Q: The target is a probable chorismate pyruvate-lyase from Alteromonadaceae.

Target sequence: MQPQWCQPQDHHIGDPRLRNWLLDTGSLTERLQTHCRDFQVQVLGQRQAEISLEEIRQLSPNSKPFNLADWQVREVILWGDSQPWVFARSILPQALCSAELAGLGNQALGKLIFNDPRFVRQPFEICHISTTTTTTIAKALQLSDNRDLWGRRSVFMLDNLAMSVAEIFLPQAPAYADSQANL

Starting minibinder sequence: MTRKERAREELRERAARRGESLEEWLRHQAGEDPQRSVIGMFFLIGAEAAEILLEYPEEEARQ

In silico complex, binder last:
């Protein structure tokens, strides 16, 4: 089953720390850096790739014809002190990749967005990922932790162009109350 | 049909669009970047497809 995105008010988040991290409109990258001594962005890839129907619907709600060549999929892991903390999947218009995002490279996407006031963030959606699915993710990352995970997603607008940024907080992330950030 | 059986059919259809068998498609995905392949698969098709990719046998890689 794919991630099931909902509005924050439609899902009960009992932990105030987790809620604060999920709904923080500030720079996630800068916040993560305050919790570690060594922060790294691992770019897994940025290329034309397959996109789900649900992702298409989010980016093109008017049911316009969809062409994969108009988009790039960027996937990264954000690492704190050699621990994988965030998996991010972004769907970027090709037009932005050739212009405003041309210098992105190994930088965190949020750095460019946060520093450019033309980008307008739409409200967050959140998802809950049950332990059945998180076992598979933990195995792939060679982690022993097995807990429920949470993600967030927003659409950013620049003029008539839309892009999405989805972020999954991985088991060792400082967003979780039982996680020990490096101190 | 179970969710995992439905996911396997979806992967087979995606493989067929590339002119590949399911096995060829899975080998291609597993050989690129396992972390991205498993986690990204969750977004693309869902958890059941991620499980199928994670379970892809390494026996053929040894030969």
């Amino acid at each position: 089953m794919q991630p099931q995105w909902c509005q924050p008010q439609d899902h009960h988040i009992g932990d105030p720390r987790l809620r604060n991290w999920l709904l923080d409109t500030g720079s996630l990258t800068e916040r993560l850096q305050t919790h570690c001594r060594d922060f790294q962005v691992q770019v897994l890839g940025q290329r034309q790739a397959e996109i789900s129907l649900e992702e298409i619907r989010q980016l093109s709600p008017n049911s316009k014809p969809f062409n994969l060549a108009d988009w790039q999929v960027r996937e990264v892991i954000l690492w704190g002190d050699s621990q994988p903390w965030v998996f991010a999947r972004s769907i970027l218009p090709q037009a932005l990749c050739s212009a405003e995002l041309a210098g992105l490279g190994n930088q965190a996407l949020g750095k460019l967005i946060f520093n450019d006031p033309r980008f307008v963030r739409q409200p967050f959606e959140i998802c809950h990922i049950s332990t059945t699915t998180t076992t598979t993710i933990a195995k792939a990352l060679q982690l022993s932790d097995n807990r429920d995970l949470w993600g967030r997603r927003s659409v950013f607008m620049l003029d008539n162009l839309a892009m999405s940024v989805a972020e999954i907080f991985l088991p060792q992330a400082p967003a979780y109350a039982d996680s020990q950030a490096n101190l | 049909m179970t969710r995992k059986e439905r996911a396997r059919e979806e992967l087979r259809e995606r493989a067929a669009r590339r002119g590949e068998s399911l096995e060829e498609w899975l080998r291609h995905q597993a050989g690129e970047d396992p972390q991205r392949s498993v986690i990204g698969m969750f977004f693309l098709i869902g958890a059941e497809a991620a499980e199928i990719l994670l379970e892809y046998p390494e026996e053929e890689a040894r030969q």

A: All structures and binding outcomes here are computed rather than measured.

Q: Is predicted binding enhanced by the binder replacements F42Y and I45V?

A: Yes, greatly, and this candidate becomes the parent sequence. In binder helix 3, Y42 keeps the phenylalanine's contacts with target Q2, P3, I129 and T133 and also reaches I168. Tyrosine may suit this partly polar patch by adding a hydroxyl to the ring. Position 45 only grazes target Q2 either way, though its contribution cannot be separated out.

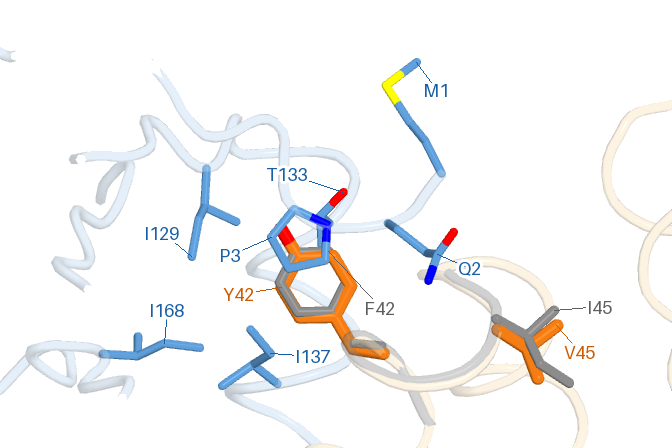
F42Y and I45V near target Q2, P3, I129, T133 and I168, with old side chains gray, new ones orange and target residues blue. These views use one predicted model apiece and draw its polar contacts as dashes; the text counts only contacts that most of the models share.

Q: I39M with Y42F: good idea or bad idea for binding?

A: Bad idea; predicted binding drops, so the parent sequence stays. Binder M39 still meets target F87 and I137 but loses L141, while F42 gives up target I168. Thinner hydrophobic packing at either position could be responsible.

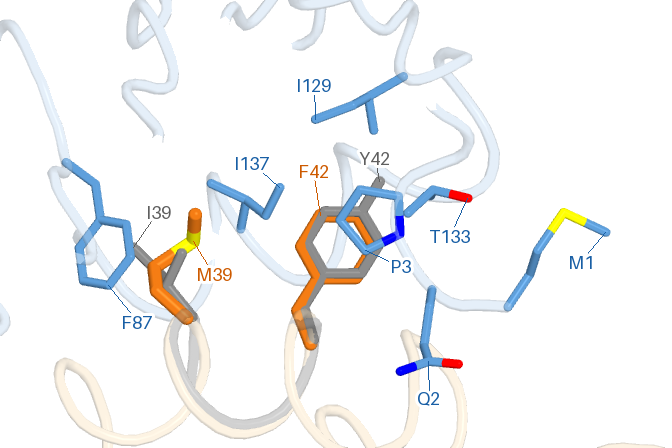
Y42F and I39M beside target P3, F87, I129, T133 and I137.

Q: Quick check on R14Y, W25H, F43L and V45I: gain, loss or wash?

A: A large predicted loss, with no reliable binding arrangement, so none is kept. In the parent sequence, binder R14 forms a salt bridge with target E50, and F43 nestles among target P3, W5, F87, R89, A166 and I168. Tyrosine lacks the charge for that bridge and leucine offers less surface than phenylalanine, so either may contribute.

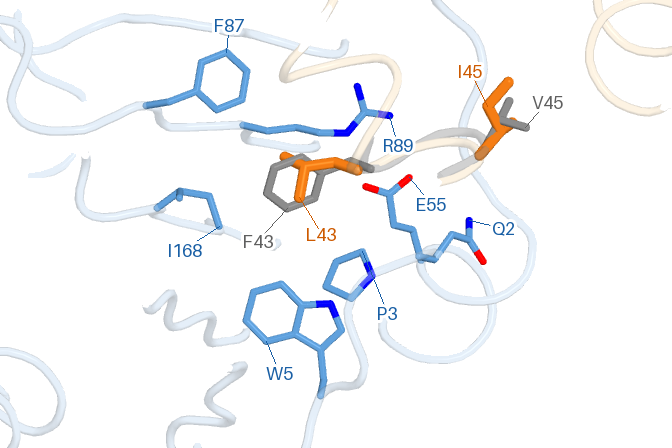
F43L and V45I with target Q2, P3, W5, F87, R89 and I168.

Q: True or false: the candidate with R18H, R36F, G46M and E48Y binds less tightly than the parent sequence.

A: True, far less tightly by prediction, and it is set aside. Its placement is too uncertain to assign contacts. The replacements disturb binder R18's salt bridge to target E50, R36's packing against target L44, I77 and W79, and E48's hydrogen bond to the target M1 backbone. Losing loop glycine 46 might also strain the turn between helices 3 and 4.

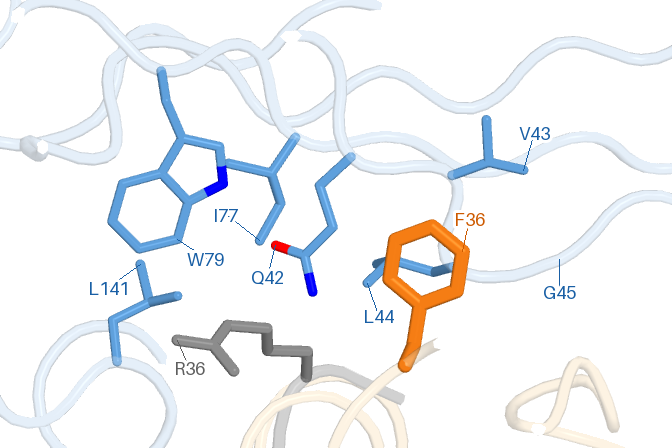
R36F, with the variant laid onto the earlier design's pose, near target L44, I77 and W79.

Q: Do D33N and I39M enhance predicted binding?

A: Yes, and both enter the parent sequence. Binder D33, in the loop before helix 3, only brushed target Q42; N33 hydrogen-bonds to the backbone of target L44, and its amide can donate where aspartate cannot. M39 keeps target F87, I137 and L141 and adds A140. The gain comes despite binder R18 losing its salt bridge. Since I39M also appeared in a weaker candidate, its value may depend on the accompanying changes.

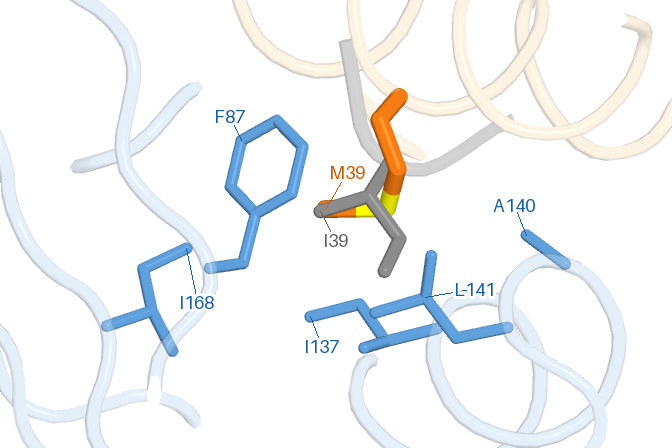
I39M among target F87, I137, A140, L141 and I168.

Q: Are R36S, G40A and L44R a good or bad idea?

A: Bad; modelled affinity falls sharply, and they are dropped. Binder R36 made a salt bridge with target E75 and a hydrogen bond to the V73 backbone, both lost with the short serine. Binder R44 retains the backbone bond to target Q2 but loses leucine's packing against E50, I51 and S52. These losses probably outweigh A40's new contact with target F87.

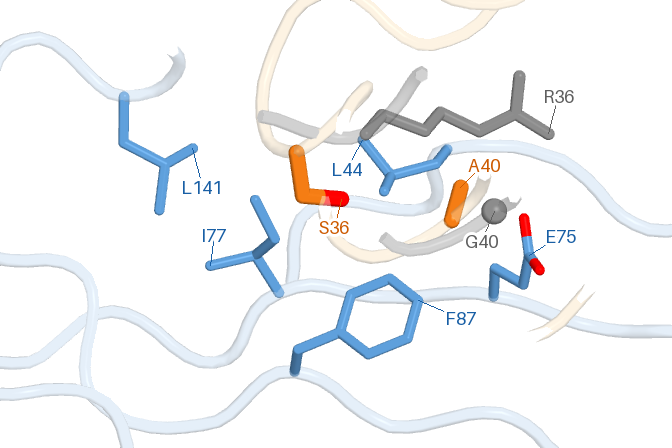
R36S and G40A, with the old binder laid onto the new pose, near target L44, E75, I77 and F87.

Q: Y42E plus F43N: gain, loss or wash?

A: A heavy predicted loss, leaving the parent sequence unchanged. No dependable complex emerges. The binder's rings covered target P3, F87, I129, I137 and I168, and smaller charged or polar side chains would likely be costly to bury against such nonpolar surface.

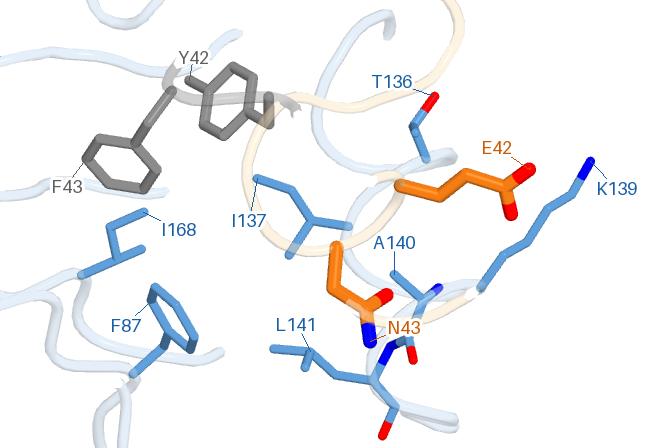
F43N and Y42E, with the variant laid onto the earlier design's pose, near target F87, I137 and I168.

Q: True or false: Q35W, Y42L and G46Y together weaken binding.

A: True; predicted binding is much weaker, so they go no further. Binder W35 spreads beyond target L141 onto L44, I77, P84, L143 and L170, and Y46 meets target M1. But L42 loses target Q2, I129 and T133, and binder R36 loses its bond to the target V73 backbone. The bulky additions apparently fail to compensate, and may themselves displace existing contacts.

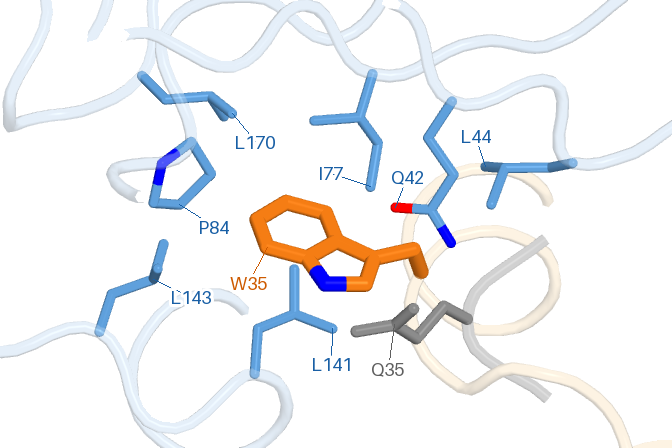
Q35W among target L44, I77, P84, L141, L143 and L170.

Q: Is binding enhanced by Y42F, G46Q and A47G?

A: No, it is predicted to be greatly diminished, with no trustworthy placement, and the parent sequence stands. Binder A47, in helix 4, made a backbone hydrogen bond with target M1 and rested on T133. Glycine removes its methyl group and may loosen the helix, while the candidate also sacrifices the hydroxyl at 42 and loop flexibility at 46.

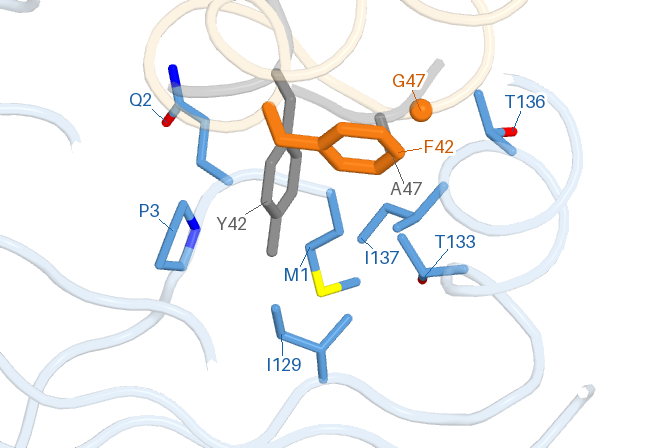
Y42F and A47G near target M1, Q2, P3, I129 and T133.

Q: What about Q35E, Y42K, V45F and A47P: good idea or bad?

A: Bad; computed binding drops steeply, and all are discarded. The binder finds no convincing position. Charges replace Q35 beside target L141 and Y42 beside target I129 and I137, which may be unfavorable. Proline also lacks a backbone NH, a possible problem where binder A47 bonded to target M1.

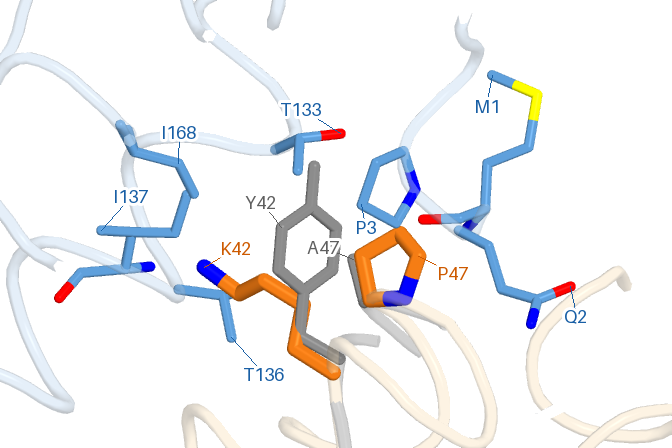
Y42K and A47P, with the variant laid onto the earlier design's pose, near target M1, P3, T133 and I137.

Q: Gain, loss or wash for K4R, W25Y and M41F?

A: A predicted gain, and all three join the parent sequence. In binder helix 2, W25 had no lasting target contact, whereas Y25 lies against target E50 and hydrogen-bonds to it. A hydroxyl is a natural partner for glutamate, making this a plausible explanation. Positions 4 and 41 have no persistent contact before or after, but could help indirectly.

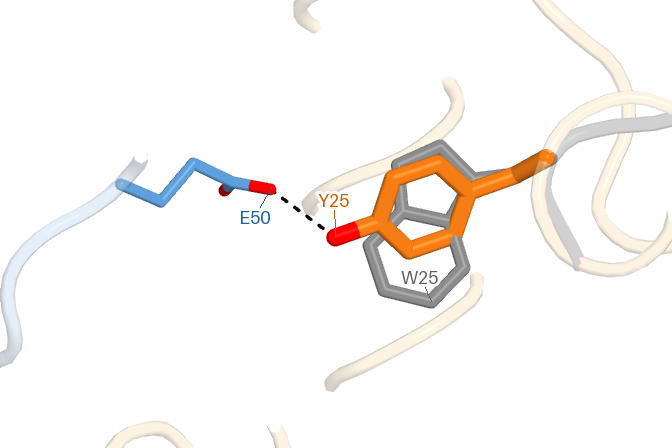
W25Y beside target E50.

Q: True or false: Q35V, R36Y, F43L and L54V loosen binding.

A: True, considerably in the prediction, so none is retained. Binder Y36 finds hydrophobic neighbors, including target I77 and W79, but forfeits the E75 salt bridge. L43 loses target P3, A166 and the backbone bond to Q2. V35 still touches target L141, and V54 trades target T136 and K139 for A140. Binder E32's salt bridge to target R47 and N33's hydrogen bond also disappear, suggesting that new packing cannot make up for the lost polar links.

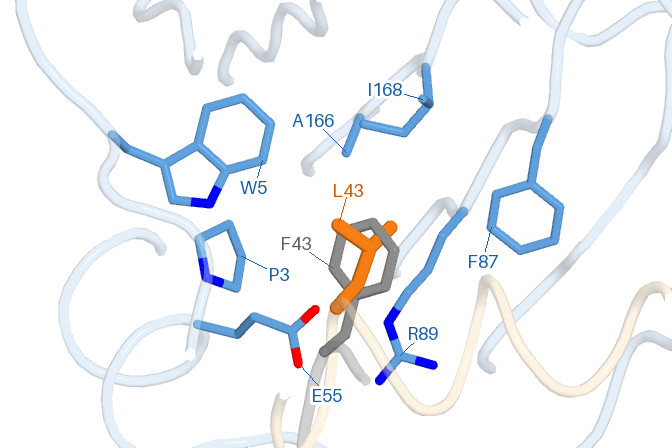
F43L among target P3, F87, R89, A166 and I168.

Q: Does binding improve with R3K, V45T, A47G and A50Q?

A: No, it is expected to weaken greatly, and the parent sequence remains. No well-defined complex is predicted. Binder positions 3, 45 and 50 only skimmed the target, so A47, with its contacts to target M1 and T133, is the main suspect. Both candidates carrying A47G fare badly, though neither isolates it.

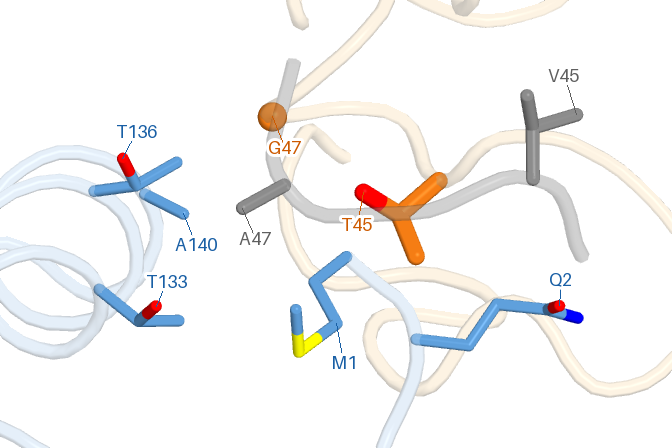
A47G and V45T, with the variant laid onto the earlier design's pose, near target M1, Q2 and T133.

Q: R17A, E20M, G31A and P57V: good idea or bad idea?

A: Good idea; predicted affinity rises, and this becomes the parent sequence. None of these positions touches the target consistently, and binder R36 merely regains contact with target R47, so the contacts explain little. Replacing glycine in helix 2 and proline in helix 4 might steady the binder's fold.

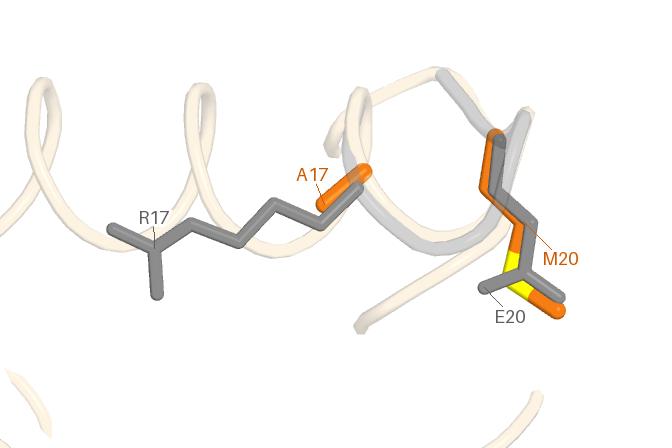
R17A and E20M, with no target residue close enough to be drawn.

Q: Y42V with L44H: gain, loss or wash?

A: A predicted loss, and neither is adopted. Binder V42 keeps only target P3, losing Q2, I129, T133 and I137. H44 preserves leucine's contacts with target Q2, E50, I51 and S52, so the missing ring is the likelier cause. A new salt bridge from binder E51 to target K139 does not rescue the candidate.

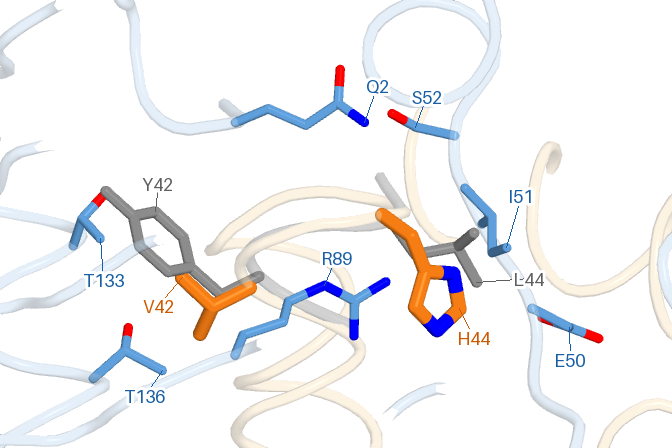
Y42V and L44H near target Q2, E50, I51, S52 and T133.

Q: True or false: Q35R, Y42F, V45F and A47P reduce affinity.

A: True; the predicted drop is large, and they are rejected. Binder R35 shifts from target L141 to A140, F42 loses target Q2 and T133, and F45 makes only glancing contacts. P47 still meets target T133, but its position's bond to M1 vanishes, along with those from binder F43 to target Q2 and binder E48 to target M1. The grip on the target's N-terminus appears to unravel.

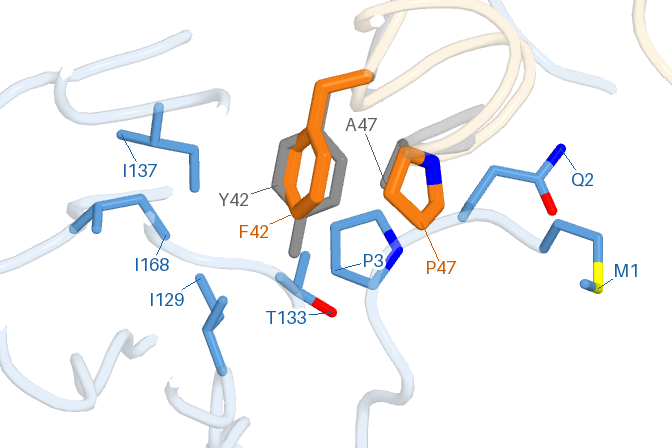
Y42F and A47P near target M1, Q2, P3, I129, T133 and I137.

Q: Which design comes out best overall?

A: The parent sequence carrying K4R, R17A, E20M, W25Y, G31A, D33N, I39M, M41F, F42Y, I45V and P57V. It is predicted to bind far better than the start, with a confidently modelled interface.

Best sequence: MTRRERAREELRERAAARGMSLEEYLRHQAAENPQRSVMGFYFLVGAEAAEILLEYVEEEARQ

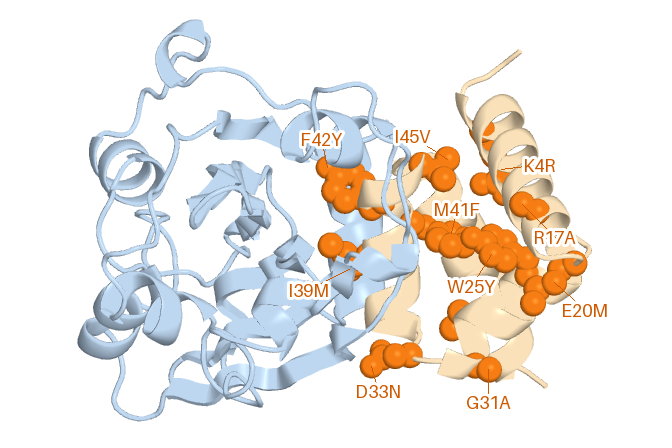
The whole final complex, with the target pale blue, the binder pale orange and side chains that differ from the start as orange spheres.

Q: What does this target want from a binder?

A: The predictions favor a hydrophobic center on binder helix 3: methionine or isoleucine at 39 against target F87, I137 and L141, tyrosine at 42 across target P3, I129 and T133, and phenylalanine at 43 against target F87, R89 and I168. They also favor hydrogen bonds from binder F43, L44, A47 and E48 to the target's first residues, M1 and Q2.

Around that center, the favored design pairs binder R36 with target E75, binder R14 and Y25 with target E50, binder E32 with target R47, and binder N33 with the target L44 backbone. Helix-friendly residues away from the interface may help too.

The predictions argue against nonaromatic residues at 42 or 43, losing arginine at 36, glycine or proline at 47, and replacing the loop glycine at 46. Because replacements always come in groups, each single-position preference remains an inference.